A binder for this bacterial flavoprotein oxygenase of the DIM6/NTAB family must cover nonpolar side chains that lie among charged ones. Valine, proline and aromatic rings share the site with glutamates and arginines, so burying a greasy patch often means finding a partner for the charge beside it.

The target sequence is: MLIDFAGLKPVEAYEWMSSLIVPRPIAWVSTLDAQGRANLAPFSFFQMVTGKPPTLLICPLLQRGGKLKDTVLNIDERGEFVVNLAAPAQAAQLNETSFPFEAGVSEFEACGVTAAPSQRVAPPRVAAAAASFECKLAMLEPYPRHAPSCHLVLGEVLVAHVQDDLLDADGKLDPGKVDLLFRMGGEWYGRSINAANFTLPRPR

The starting design, a 74-residue minibinder, is: MSRFERLFARMRKRRPRASEESAADVRRNLEPLLDHYPGEMAEIESWFADDVEPESEAGRNGDHMLMFLLNPIN

Here is the predicted structure of the unmutated complex.
């Protein structure tokens, strides 16, 4: 079947792409507003960009009604954010934080998510997250530039917190212990379960 | 037909190729939003009125609304 995107309404294109570009990692992003109140929201348009400098990308969509999401406003205001990676046990909490609460309502409080302090940035991290990346803003741009539907947000990673139970005896990440929540199409989620993974040697 | 049902029907017109499963997803996510924010009904209705031009601000806001209802974690 061939799909010509020129003939699709924006939401139809969205459904095709979000159902085919899977699995997606989830950035559970914590920020502070100008008053120091903590915000927490999940974003599944998220990817590593490069290691030099260590950089990640999130692409928040606009709020219903074309307004900026609080996450984007807070990042623009403070230039700092934390990307938390959730384990499957946190799926229900993560999903609850996606509700469009009023401005000034902290999802940490509203959804019962325990905060922990960050080392290098002001926004807190999710205490129970499998890992957390503390980021400074490197780029914030609307896309498209005229009549945008999202923002491109690059963060330079300053430090990462990694739960000790993901590490081997030498303090190295054990890929067999990594079990992260990811997004599929529609309302489907998945997990990075070791039994489904395999290795390929590099071609020679 | 109720006010909610009329809004939902207009939302479906914006998605002529939507499956019944996708339409059910929109309905399922719209109800709790409007239960929580009943005062937003009139503004949302204005984005889906029959005379809204697709490339207008109201048309774009309707598109943002539909994308939000189909994937709330963006």
């Amino acid at each position: 079947m061939l799909i010509d995107f020129a003939g699709l309404k924006p939401v139809e294109a969205y459904e095709w792409m979000s159902s085919l570009i899977v699995p997606r990692p989830i950035a559970w992003v914590s920020t502070l507003d100008a008053q120091g109140r903590a915000n927490l929201a999940p974003f599944s348009f998220f990817q590593m960009v490069t290691g030099k400098p260590p950089t990640l990308l999130i692409c928040p969509l606009l709020q219903r009604g074309g307004k900026l999401k609080d996450t984007v406003l807070n990042i623009d205001e403070r230039g700092e954010f934390v990307v938390n990676l959730a384990a499957p046990a946190q799926a229900a909490q993560l999903n609850e934080t996606s509700f469009p609460f009023e401005a000034g309502v902290s999802e940490f409080e509203a959804c019962g998510v325990t905060a922990a302090p960050s080392q290098r940035v002001a926004p807190p991290r999710v205490a129970a997250a499998a890992a957390s990346f503390e980021c400074k803003l490197a780029m914030l741009e609307p896309y498209p530039r005229h009549a945008p539907s999202c923002h491109l947000v690059l963060g330079e990673v300053l430090v990462a917190h990694v739960q000790d139970d993901l590490l081997d005896a030498d303090g190295k990440l054990d890929p067999g212990k990594v079990d992260l929540l990811f997004r599929m199409g529609g309302e489907w989620y998945g997990r990075s379960i070791n039994a489904a993974n395999f290795t390929l040697p590099r071609p020679r | 037909m109720s006010r909610f049902e009329r809004l939902f029907a207009r939302m479906r017109k914006r998605r002529p190729r939507a499956s019944e499963e996708s339409a059910a997803d929109v309905r399922r996510n719209l109800e709790p939003l409007l239960d929580h924010y009943p005062g937003e009904m009139a503004e949302i209705e204005s984005w889906f009125a029959d005379d809204v031009e697709p490339e207008s601000e109201a048309g774009r806001n309707g598109d943002h609304m539909l994308m939000f209802l189909l994937n709330p974690i963006n």

Every structure and every effect on binding described here is computed rather than measured. Each round edits the baseline, meaning the best binder so far.

Round 1 makes the loop edit Y37N, and predicted binding is much weaker. The binder's tyrosine lies against target P100 and E102 and hydrogen bonds to their backbone. With asparagine, the binder cannot be placed reliably, perhaps because the shorter side chain cannot span that gap. Y37 stays.

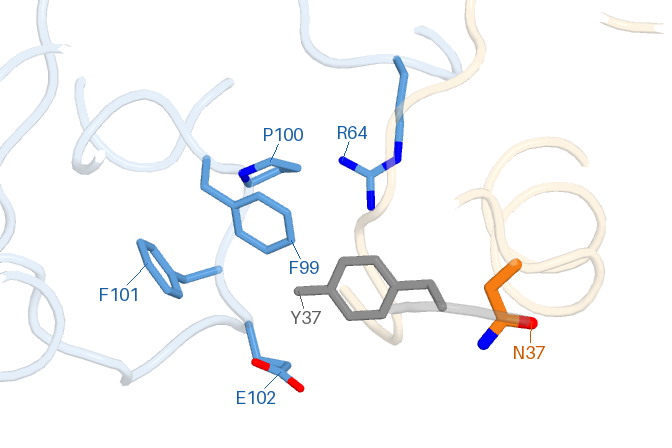
Y37N overlaid on the earlier pose near target P100 and E102, with the old side chain gray, the new one orange and target residues blue. Dashes in these pictures mark polar contacts in a single prediction; the text goes by what most predictions agree on, which may be fewer bonds.

In round 2, N71D in the binder's C-terminal loop improves predicted binding. Asparagine hydrogen bonds to target Y14 and R183. Aspartate, nearly identical in shape, keeps the Y14 bond and forms a salt bridge with R183. This charge pairing probably outweighs the contacts lost at binder Y37 and I73. N71D enters the baseline.

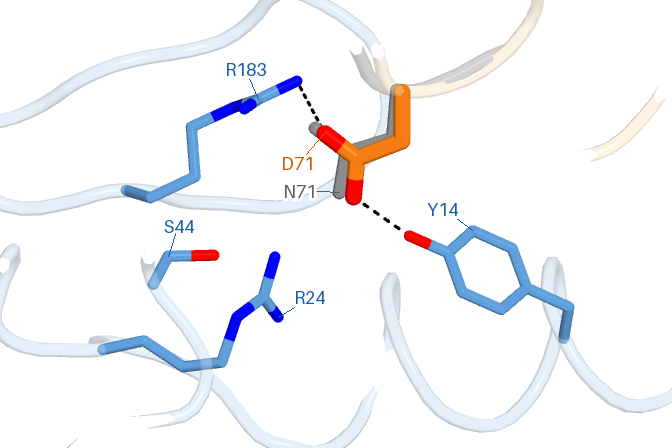
N71D beside target Y14, R24, S44 and R183.

Round 3 combines R28E in helix 2 with N61E in helix 4, and predicted affinity falls sharply. In the baseline, binder R28 forms a salt bridge with target E187, while binder N61 rests on target G65. The variant has no dependable bound structure. Repulsion from E187 is a plausible cause, but the two edits cannot be separated, and both are dropped.

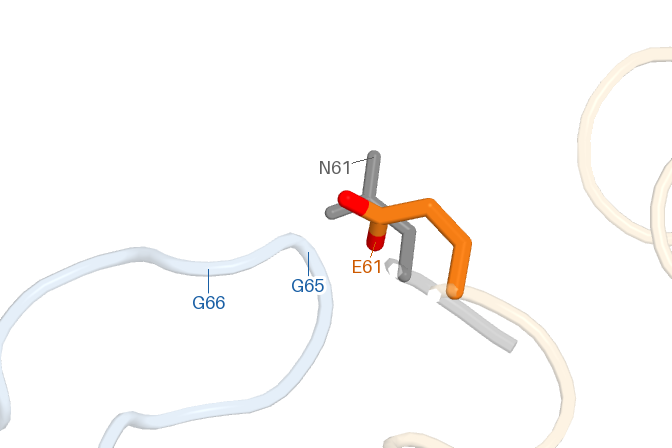
N61E near target G65 and G66.

With the loop edit R15T in round 4, predicted binding is essentially unchanged. Threonine keeps arginine's contact with target V11 but gives up its salt bridge to target E15. New backbone hydrogen bonds from binder R17 and S19 to target E12 and E15 may compensate. The baseline keeps R15.

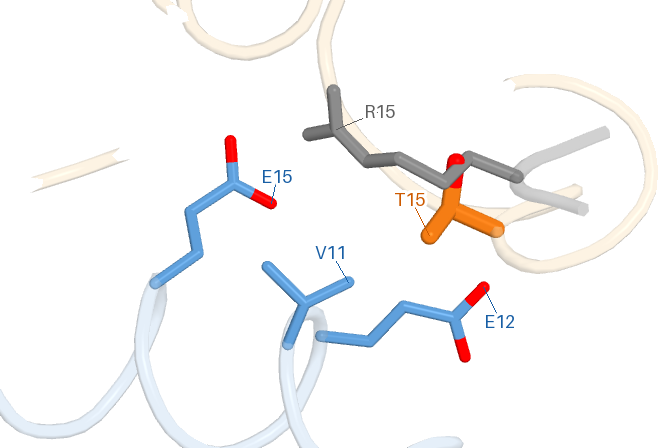
R15T alongside target V11, E12 and E15.

Round 5 tries D71L, which greatly reduces predicted binding. Leucine can supply neither aspartate's hydrogen bond to target Y14 nor its salt bridge to target R183, and no trustworthy placement emerges. The site seems to call for a polar partner, and D71 is retained.

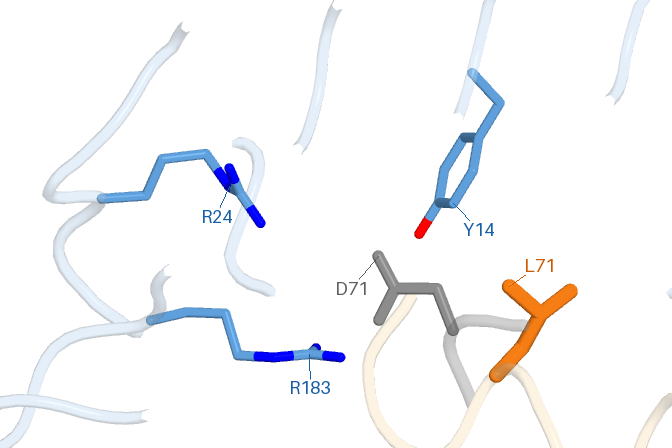
D71L with target Y14, R24 and R183.

Round 6 pairs R17N in a loop with D25R in helix 2, and predicted affinity rises. Binder position 17 loses its salbridge-forming charge and now only grazes target E12. Position 25, formerly an acid close to the acidic target E187, still lies against that residue and gains a salt bridge with target E15. Relief of repulsion is a likely explanation, although neither edit is tested alone. Both are carried forward.

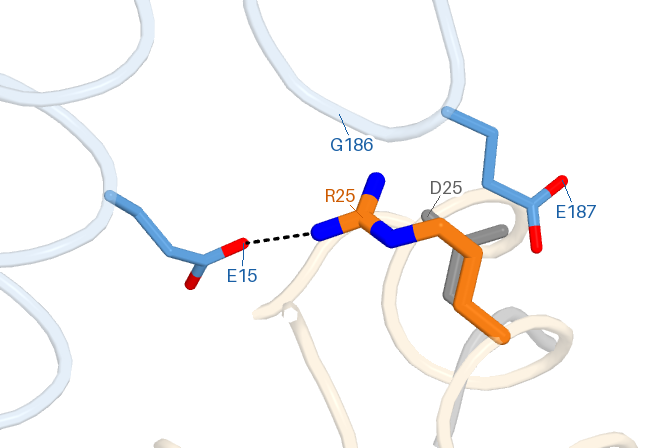
D25R near target E15, G186 and E187.

D71F, in round 7, makes predicted binding weaker. The ring contacts target Y14 and E15, but the hydrogen bond to Y14 and the salt bridge to target R183 disappear. Binder N74 also loses hydrogen bonds to the backbone of target S44 and F45. As with leucine, nonpolar bulk appears a poor substitute for the carboxylate, so D71 stays.

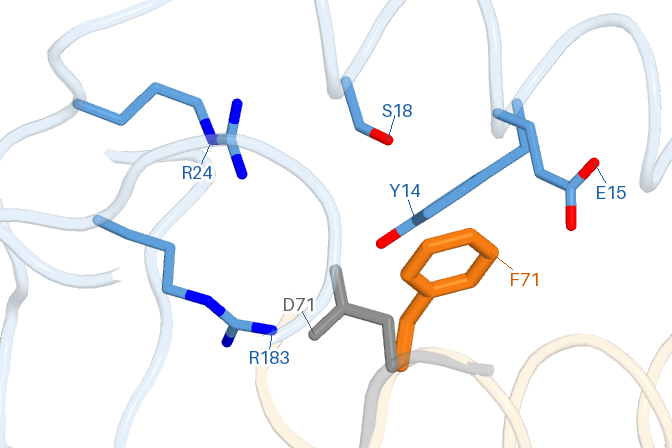
D71F among target Y14, E15 and R183.

Round 8 introduces R15F, and predicted binding is stronger. Phenylalanine keeps the contact with target V11, while binder N17 and S19 gain backbone hydrogen bonds to target E12 and E15. Binder positions 15 and 25 both lose their salt bridges to E15. Threonine produced similar loop contacts without a benefit, which suggests that the larger nonpolar ring covers V11 better. R15F joins the baseline.

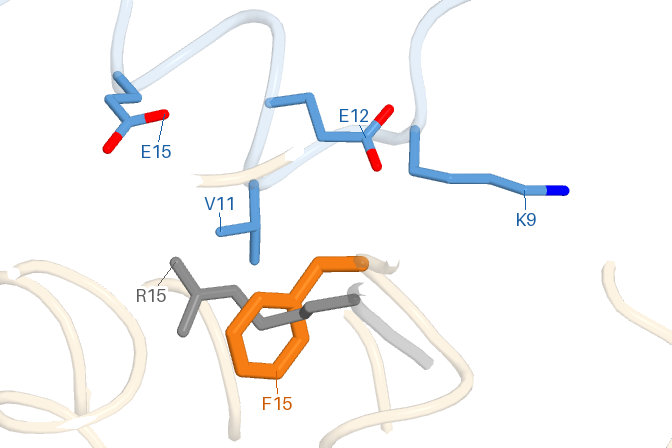
R15F beside target K9, V11, E12 and E15.

In round 9, N17L and S22D together reduce predicted binding. Leucine preserves asparagine's contacts with target E12, including the backbone hydrogen bond. In helix 2, however, a serine that hydrogen bonds to target E15 becomes an acid next to that glutamate. Binder S19 also loses its bonds to E15, although binder R25 regains its salt bridge. Repulsion at position 22 is the likelier culprit, but it is not isolated. Neither edit is kept.

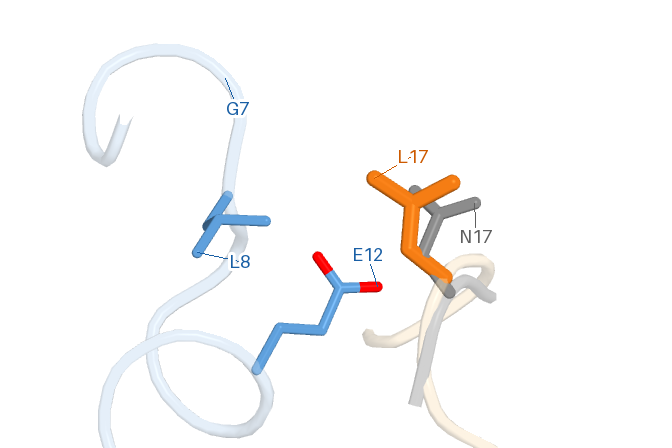
N17L near target G7, L8 and E12.

Round 10 makes M67I in helix 4, and predicted affinity rises. Methionine only brushes target P10, V11 and Y14, whereas isoleucine sits against V11 and Y14. The branched, less flexible side chain probably fits this nonpolar patch more snugly. The baseline takes up M67I.

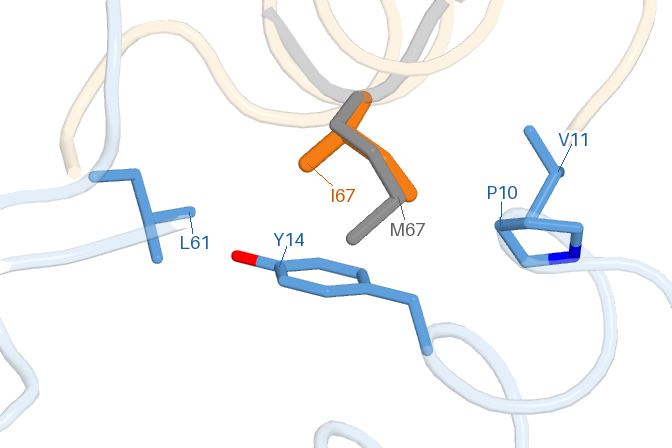
M67I with target P10, V11, Y14 and L61.

After I73F in round 11, predicted binding stays about the same. In the binder's C-terminal loop, isoleucine touches target P42, S98 and R183. Phenylalanine keeps these and also reaches target I26, F43, S44, L94 and Y189. The contacts do not explain why the wider coverage brings no gain. I73 remains.

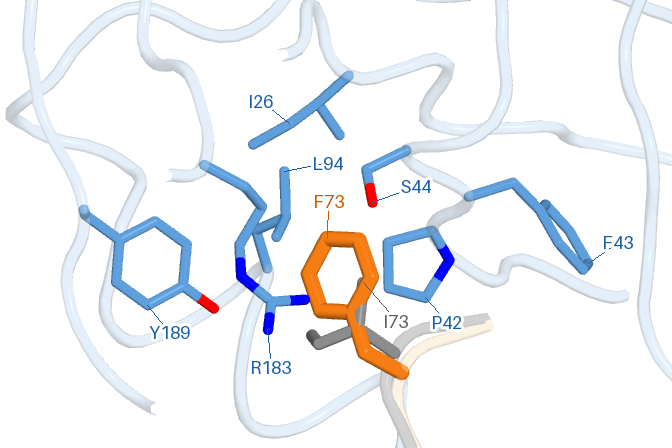
I73F among target I26, P42, F43, L94, R183 and Y189.

Round 12 places L66R in helix 4, and predicted binding is far weaker. Both side chains contact target V11, but binder N17 and S19 lose their backbone hydrogen bonds to target E12 and E15, while other contacts form with target K9 and E15. The cost may come from holding a charge against a nonpolar patch, from disturbing the loop, or from both. L66 is retained.

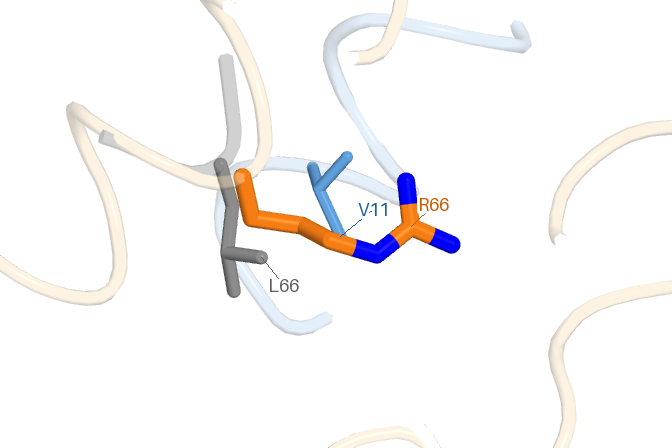
L66R next to target V11.

Round 13 brings D63V and H64Y into helix 4, and predicted affinity falls steeply. Binder D63 had rested on target P10, and binder H64 against target L62, G66 and S149. The variant's position on the target is too uncertain to interpret. Tyrosine may be too large for the histidine's space, or valine may suit the helix poorly, but neither can be singled out. Both are discarded.

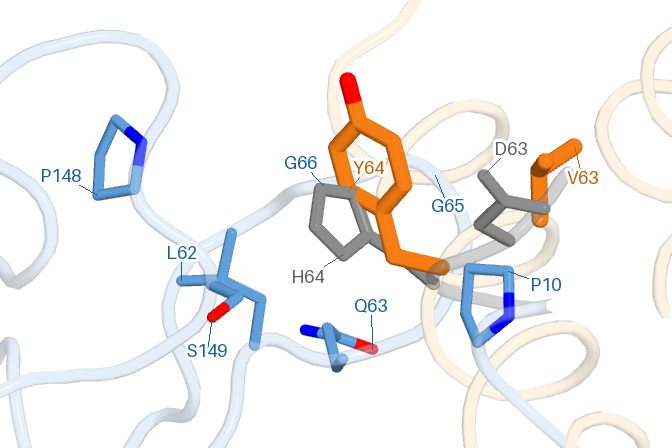
D63V and H64Y overlaid on the earlier pose near target P10, L62, G66 and S149.

The loop edit P16L, in round 14, reduces predicted binding. Proline makes only glancing contact with target K9 and E12, and leucine just skims E12, so the contacts explain little. Proline's rigidity may help shape the loop for its neighbors. The baseline keeps P16.

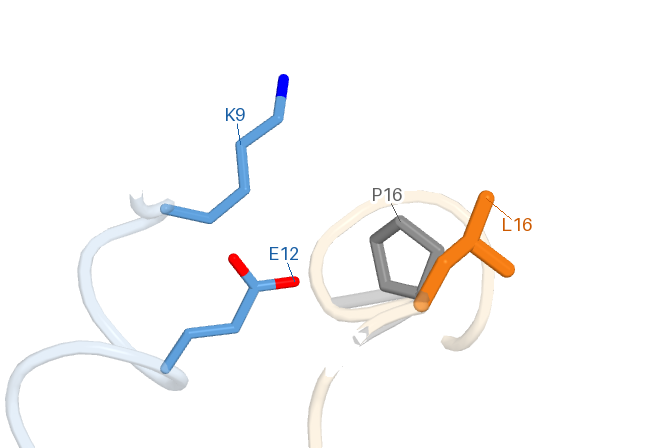
P16L near target K9 and E12.

Round 15 couples A18L in the same loop with L70N in helix 4, and predicted binding is weaker. Leucine 18 presses on target V11 and E15, which alanine scarcely reached. At binder position 70, leucine against target Y14 gives way to asparagine against V11. Crowding in the loop or lost nonpolar cover on Y14 could be responsible, and neither edit is adopted.

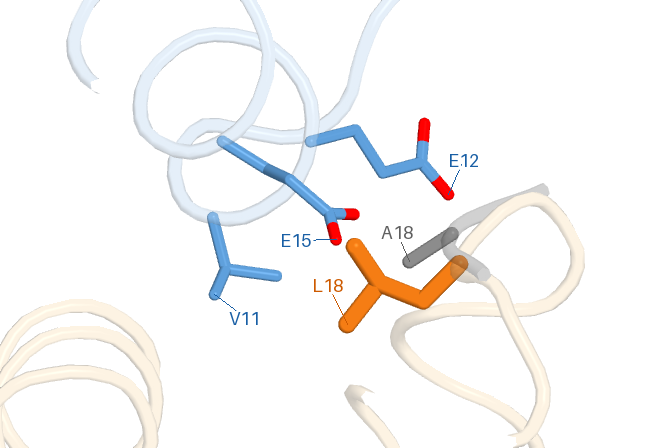
A18L alongside target V11, E12 and E15.

The best design overall carries R15F, R17N, D25R, M67I and N71D. Its predicted binding is much stronger than that of the starting design, and its interface is modelled with confidence.

Its sequence is: MSRFERLFARMRKRFPNASEESAARVRRNLEPLLDHYPGEMAEIESWFADDVEPESEAGRNGDHMLIFLLDPIN

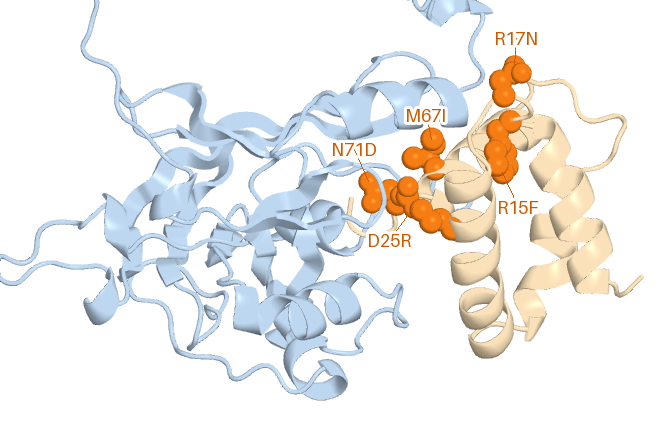
The whole final complex, with the target pale blue, the binder pale orange and side chains that differ from the start as orange spheres.

Against this target, the predictions favor nonpolar side chains over target V11 and Y14, supplied by binder F15, L66, I67 and L70, with aspartate at binder position 71 to engage both Y14 and target R183. They favor tyrosine at position 37 to reach the backbone of target P100 and E102, and proline at position 16, while position 73 accepts either isoleucine or phenylalanine. Less certainly, because the evidence comes from paired edits, they favor arginines at binder positions 25 and 28 near target E187, serine at 22 beside target E15, and keeping binder D63 and H64. They disfavor acids facing those target glutamates, arginine at position 66, a short amide at 37 and nonpolar replacements for the aspartate at 71.